Designing a nanobody against cobalt-precorrin 5A hydrolase

The target is cobalt-precorrin 5A hydrolase from Phyllobacteriaceae, possibly just one domain of it: MIVAGIGSRKGVSREQVLGAINTALGVHDLDIARLDALATGKLKQHEDAIFQAGRQLRRAIIIVGDAELAEAGKRARTHSELSLEATGAPSLSEAAALAAAGPGSRLLGPRIVREAVTCAIAISGDKA

The binder starts as this nanobody: EVQLVESGGGLVQAGGSLRLSCVASGISDDLFEFAWYRQPPGNERDWVATIIDDFTFYADSVKGRFTVSRDNAKNTLYLQMNSLEPEDTATYYCWDELDDIWGQGTLVTVSS

Modelled complex:
Amino acid sequence: MIVAGIGSRKGVSREQVLGAINTALGVHDLDIARLDALATGKLKQHEDAIFQAGRQLRRAIIIVGDAELAEAGKRARTHSELSLEATGAPSLSEAAALAAAGPGSRLLGPRIVREAVTCAIAISGDKA
Amino acid sequence: EVQLVESGGGLVQAGGSLRLSCVASGISDDLFEFAWYRQPPGNERDWVATIIDDFTFYADSVKGRFTVSRDNAKNTLYLQMNSLEPEDTATYYCWDELDDIWGQGTLVTVSS
């Protein structure tokens, strides 16, 4: 399962969200067909642009609860520290992607930022 | 454009406390996703603390001693630093993740 986690400022457009998703997929050389779902935290559940992007891509939006987000944020910090950039801080997009992709998931790289939208790509571990 | 200005740095003795401020301008909504980093002399920038809405995360080296908070009415992010040690000596930066903007930094020197 490949999940794109989304964070954003208030009031971003659908085009800004789609742009960030496409940029993140491009960084990892992934076709949109490989993407299984979008994810974001409960605090962004009313950000219409994220849902509009999901509808256009025909991908489900996974809403990560507060407890799951907090736990995944700890894992995001660890993966960010292994990244080459000075972005060791956890982000909403990374935490949401990891939580939605499940236990044993990992980030493909640090989140990207484009036009006030963040996007990170996580891959699930194998199902039992 | 978004601009961040840190302040509150200075010389403090070990065991002391200091509060850093980061004033954000050009932001039209709540301070949502921000972090504090520090760069010790001659070293790379290290993550210190992050605030995402109401969630806070801390590096192990500062957990229990440092507290991040924000005041959206003043567009200001704070870092309360207690029980300071000489190893906390660094230039401290705030970072706006959503705009990928860094402040200019404020120097903290902790002496014995």
């Amino acid at each position: 399962m490949i999940v794109a986690g989304i964070g954003s400022r208030k009031g971003v457009s659908r085009e800004q969200v789609l742009g960030a998703i496409n940029t993140a997929l491009g960084v990892h050389d992934l076709d949109i067909a490989r993407l299984d779902a979008l994810a974001t935290g409960k605090l962004k559940q009313h950000e219409d642009a994220i849902f509009q992007a999901g509808r256009q891509l025909r991908r489900a939006i996974i809403i990560v609860g507060d407890a799951e987000l907090a736990e995944a944020g700890k894992r995001a910090r660890t993966h960010s520290e292994l990244s080459l950039e000075a972005t060791g801080a956890p982000s909403l997009s990374e935490a949401a992607a990891l939580a939605a992709a499940g236990p044993g998931s990992r980030l493909l790289g640090p989140r990207i930022v484009r036009e006030a939208v963040t996007c990170a790509i996580a891959i699930s571990g194998d199902k039992a | 454009e978004v601009q961040l200005v840190e302040s509150g740095g200075g010389l403090v003795q070990a065991g002391g406390s200091l509060r850093l401020s980061c004033v954000a301008s050009g932001i039209s909504d709540d301070l949502f996703e921000f972090a504090w980093y520090r760069q010790p002399p001659g070293n790379e920038r290290d993550w210190v603390a992050t605030i995402i809405d109401d969630f806070t995360f801390y590096a192990d080296s500062v957990k229990g001693r440092f507290t991040v908070s924000r005041d959206n009415a003043k567009n200001t992010l704070y870092l309360q630093m207690n029980s300071l040690e000489p190893e906390d000596t660094a230039t401290y930066y705030c970072w706006d993740e959503l705009d990928d903007i860094w402040g200019q930094g404020t120097l903290v020197t902790v002496s014995s």

The site on the target includes the basic residues R9, K10, K44, R77 and R111, the acidic D66, and nonpolar surface from L43, L69, A70, P90 and L92. The nanobody meets it with all three CDR loops and part of its framework. Numbering runs sequentially along each chain and follows no antibody scheme.

Structures and outcomes alike are computed rather than measured, with each effect resting on how a structure prediction model rates the interface. Every variant is compared with the parent sequence, meaning the best design so far.

The first mutation, I52F in CDR2, is predicted to be advantageous. Isoleucine rests against target S91 and L92, while phenylalanine keeps both and also reaches L69, P90 and A95. The larger ring probably fills this mostly nonpolar patch better, outweighing the loss of a salt bridge between binder D29 and target R9. I52F enters the parent sequence.

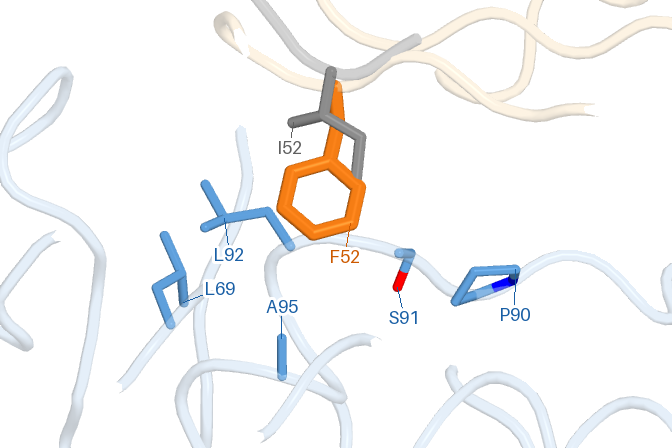
I52F beside target L69, P90, S91, L92 and A95, with the old side chain gray, the new one orange and target residues blue. In every panel, a dashed line is a polar contact in that particular model; some don't hold up in repeat predictions, and the text doesn't count them.

F57M, also in CDR2, gives a predicted loss. Methionine touches target G73, K74 and P90 just as phenylalanine does, but binder F52 loses contact with target P90 and S91. A flat, rigid ring may cover this surface and support its neighbor better than a flexible chain can. F57 stays.

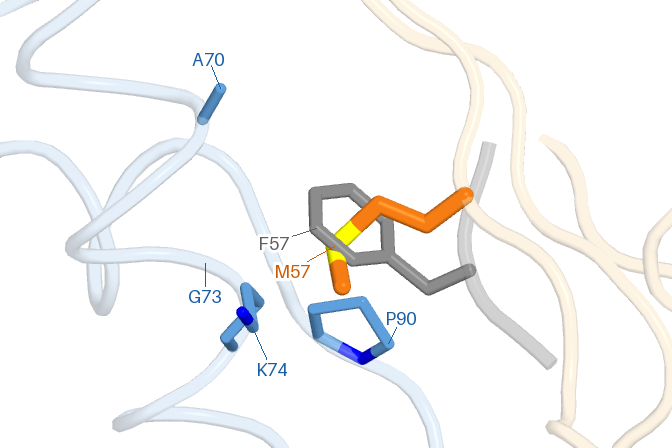
F57M with target A70, G73, K74 and P90.

Nearby, F55V brings a large predicted gain. Valine keeps the contacts with target D66 and A70 and gives up L69. Over in CDR1, binder D29 and D30 gain backbone hydrogen bonds to target K10 and R9 respectively, and D29 forms a salt bridge with K10. The smaller side chain may let the whole nanobody settle more favorably. F55V is carried forward.

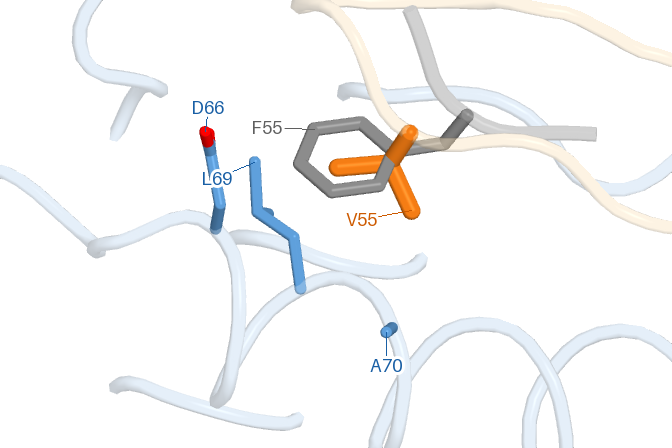
F55V with target D66, L69 and A70.

In CDR3, D99S is predicted to be tolerated. Aspartate forms a salt bridge with target R9, whereas serine only grazes R9 and V113. New salt bridges from binder E33 and D53 to target K44 may make up the difference. With no clear gain, the mutation is not kept.

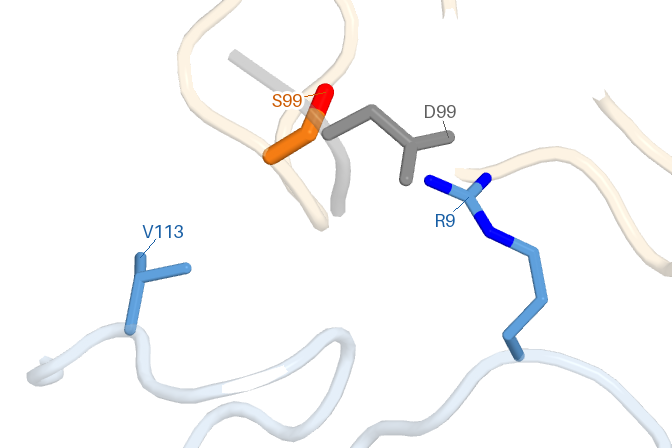
D99S with target R9 and V113.

The CDR3 pair E97D+L98P makes no appreciable predicted difference. The shorter acid retains the salt bridge with target R111 but loses a hydrogen bond to S91 and contact with T118. Proline stays against target S8 and exchanges R9 for A116. Preserving the charge pair may help the loop absorb these changes, and the parent sequence stands.

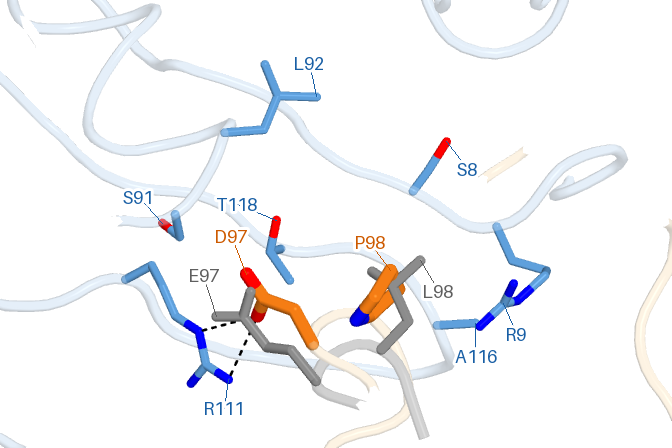
E97D+L98P with target S8, R9, S91, R111, A116 and T118.

D30E in CDR1 is predicted to be damaging. Aspartate lies against target R9 and K10, with hydrogen bonds to both and a salt bridge to R9. Glutamate carries the same charge yet makes no lasting contact, which suggests that this arrangement depends on the shorter reach of aspartate.

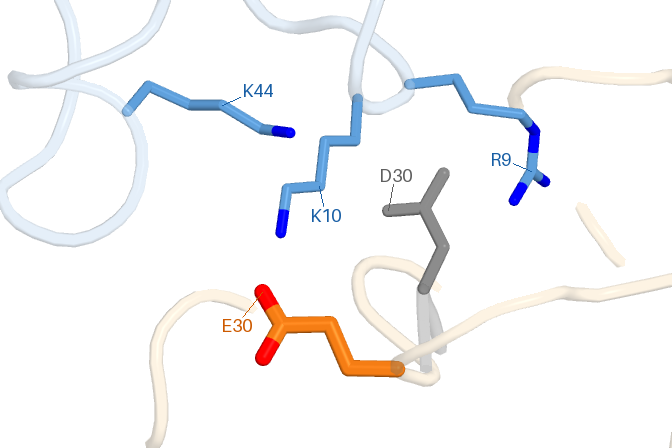
D30E with target R9, K10 and K44.

L98G in CDR3 produces a predicted loss. Leucine sits against target S8 and R9, while glycine merely brushes V113 and A116. Binder F32 picks up contacts with target G7, S8 and R9, apparently without replacing what leucine supplies. Glycine may also leave the loop too flexible.

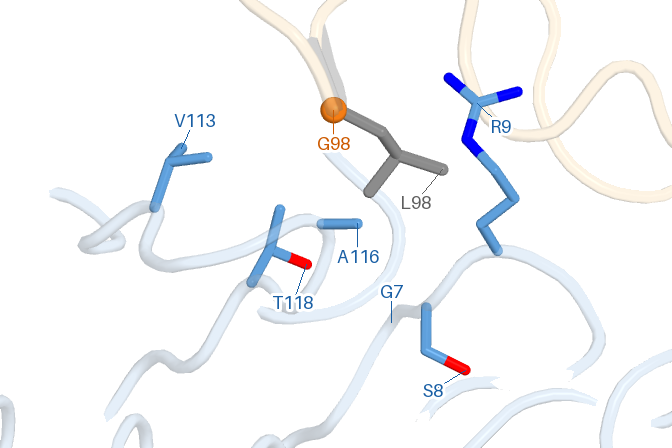
L98G with target S8, R9, V113 and A116.

Changing CDR1 with I27W+F32S is predicted to be tolerated. Isoleucine touches target R9 and phenylalanine touches L43, K44 and L92, but neither replacement holds a steady contact. The contacts do not explain why this costs so little, though the result suggests that neither original side chain is essential. The pair is not adopted.

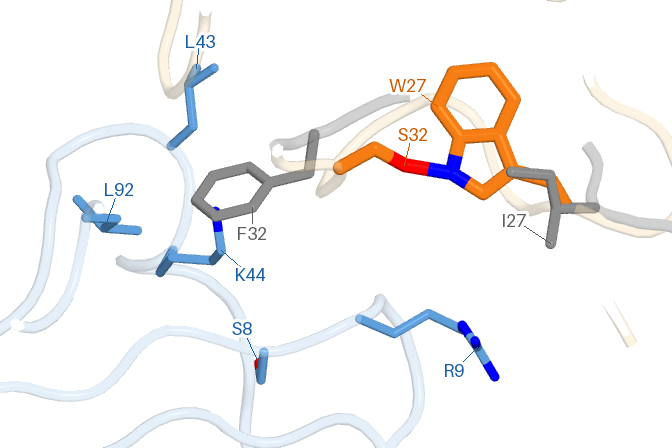
I27W+F32S with target R9, L43, K44 and L92.

F52W+D53N in CDR2 comes out as a predicted loss. Tryptophan meets the same target residues as phenylalanine. Binder D53 nestles among target G41, L43, L69 and L92 and hydrogen bonds to the backbone of K42 and L43, while asparagine keeps only the packing against L43. Those lost bonds could matter, but this variant alone cannot separate the mutations.

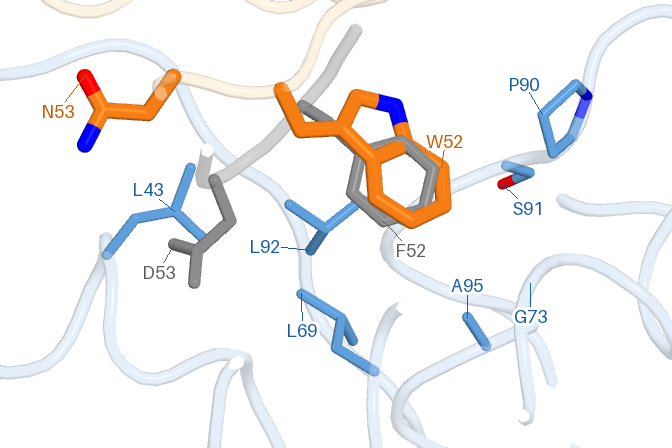
F52W+D53N with target L43, L69, P90, S91, L92 and A95.

On its own, F52W is predicted to be strongly damaging. The ring still contacts target L69, P90, S91, L92 and A95, but binder D29 and D30 lose their backbone hydrogen bonds to target K10 and R9. The extra bulk may shift how the nanobody sits. The contacts leave it unclear why the loss is milder alongside D53N. F52 remains.

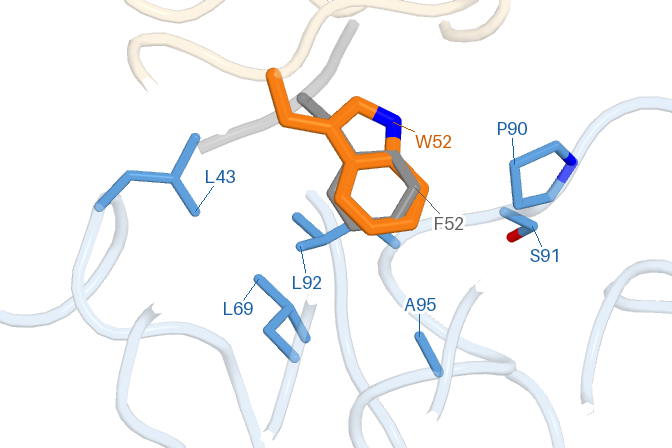
F52W with target L69, P90, S91, L92 and A95.

Back in CDR1, D30L gives a predicted loss. Leucine cannot reproduce the salt bridge to target R9 or the side-chain hydrogen bond to the K10 backbone, and it finds no stable contact of its own. Together with D30E, this suggests that both charge and length matter here.

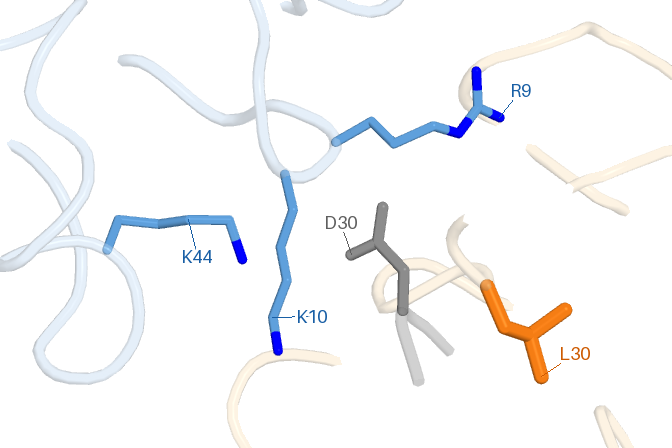
D30L with target R9, K10 and K44.

F32M+E97W, spanning CDR1 and CDR3, leads to a large predicted loss. Methionine gives up target L43, K44 and L92 and only skims R9. Tryptophan lies against target A89, S91 and R111, but the glutamate's salt bridge to R111 and hydrogen bond to S91 are gone. Since an earlier variant tolerates losing F32, a bulky neutral ring in place of the acid is the likelier cause, though neither mutation is tested alone.

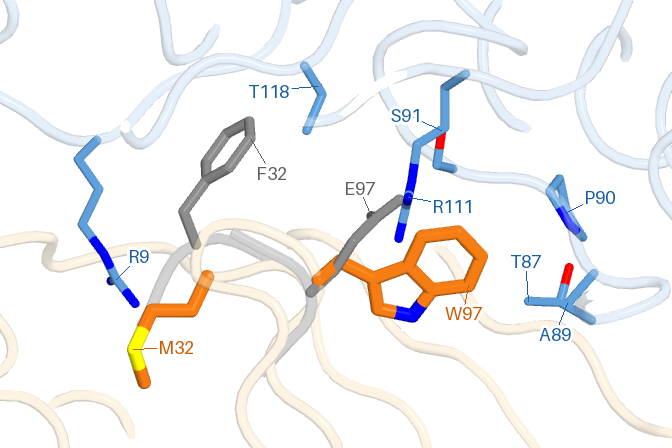
F32M+E97W with target R9, A89, S91, R111 and T118.

L98T in CDR3 is predicted to be strongly damaging. Threonine keeps the contacts with target S8 and R9 and adds A116, so the local contacts do not account for the result. Elsewhere, binder D30 loses its salt bridge and backbone hydrogen bond to target R9. A polar side chain that branches close to the backbone may disturb the arrangement around that arginine.

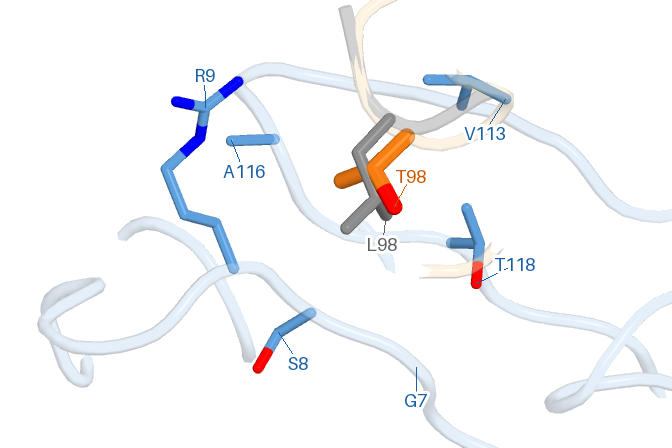
L98T with target S8, R9 and A116.

F32D+D100R, in CDR1 and CDR3, is predicted to be advantageous. At position 32, packing against target L43, K44 and L92 gives way to a salt bridge with K44. At position 100, an aspartate with no steady partner becomes an arginine touching target V113. Binder Y58 and D60 also gain a backbone hydrogen bond and a salt bridge, respectively, with target R77. An acid plausibly suits the nearby lysine, but the credit belongs to the pair, and both mutations join the parent sequence.

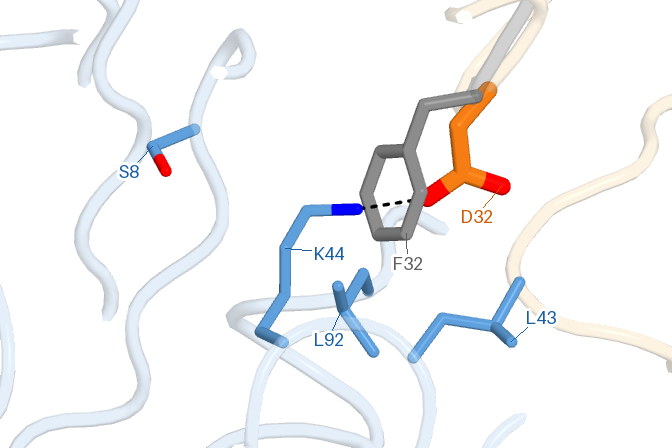
F32D with target S8, L43, K44 and L92.

In the same loops, E33W+L98F results in a large predicted loss. Glutamate touches target L92 and hydrogen bonds to its backbone, whereas tryptophan bonds to the P90 backbone and leans on S91. Phenylalanine keeps leucine's contacts with target S8, R9 and A116 and adds G7 and T118. The big rings may crowd the interface despite the added contacts, and either could be responsible.

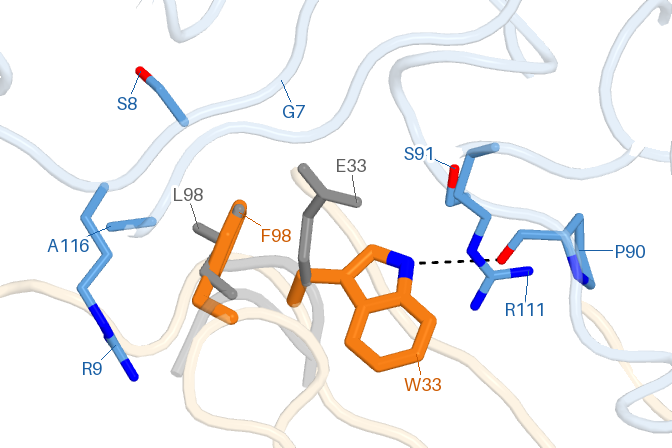
E33W+L98F with target G7, S8, R9, P90, S91 and A116.

D53M in CDR2 is predicted to be damaging. Methionine removes a possible repulsion from target D66 and lies against L43, K44, L69 and L92. However, it forfeits the aspartate's hydrogen bonds to the backbone of target K42 and L43, which seem to be worth more than the relief from a like charge.

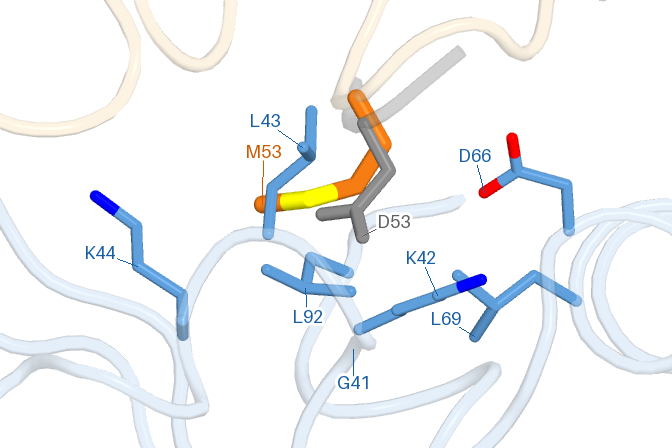
D53M with target K42, L43, K44, D66, L69 and L92.

D53L yields a predicted loss as well. Leucine contacts target G41, L43, K44 and L92, but its side chain cannot accept hydrogen bonds. Every replacement tried at this position loses the bonds to the target backbone, supporting the idea that aspartate serves as a polar anchor.

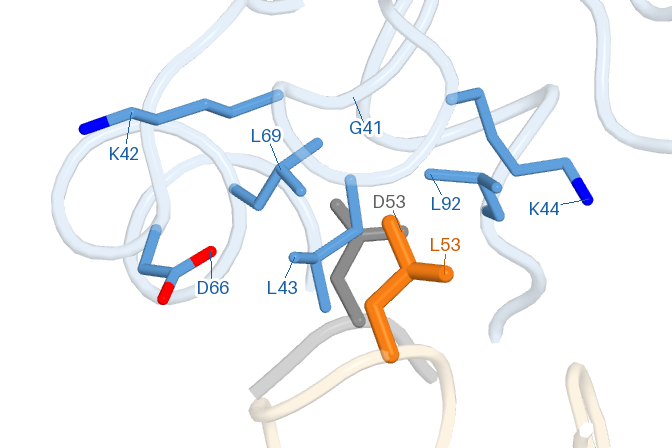
D53L with target G41, K42, L43, K44, D66 and L92.

The best design carries I52F+F55V+F32D+D100R. It shows a large predicted gain over the starting nanobody, and its interface is modelled with confidence.

Its sequence is: EVQLVESGGGLVQAGGSLRLSCVASGISDDLDEFAWYRQPPGNERDWVATIFDDVTFYADSVKGRFTVSRDNAKNTLYLQMNSLEPEDTATYYCWDELDRIWGQGTLVTVSS

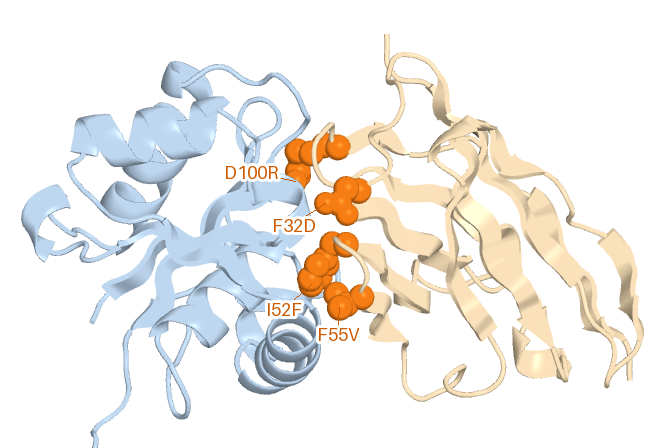
The final complex, with the target pale blue, the binder pale orange and the side chains that differ from the start as orange spheres.

For this target, the predictions favor a binder that meets the basic residues with acids. Binder D30, D96 and D99 pair with target R9, D29 with K10, D32 with K44, D60 with R77, and E97 with R111. These are not equally demanding: position 99 tolerates serine, and position 97 accepts a shorter acid alongside L98P. Positions 30 and 53, which both hydrogen bond to the target backbone, favor aspartate over every alternative tried.

The nonpolar contacts appear to depend on fit. The predictions favor phenylalanine at binder position 52 against target P90, L92 and A95, phenylalanine at 57 over G73 and P90, a small valine at 55 beside D66 and A70, and leucine at 98 against S8 and R9. They argue against tryptophan at 52, methionine at 57, glycine or threonine at 98, and hydrophobic replacements for D30 or D53. Tryptophan at 33 or 97 also looks best avoided, although that evidence comes only from paired mutations.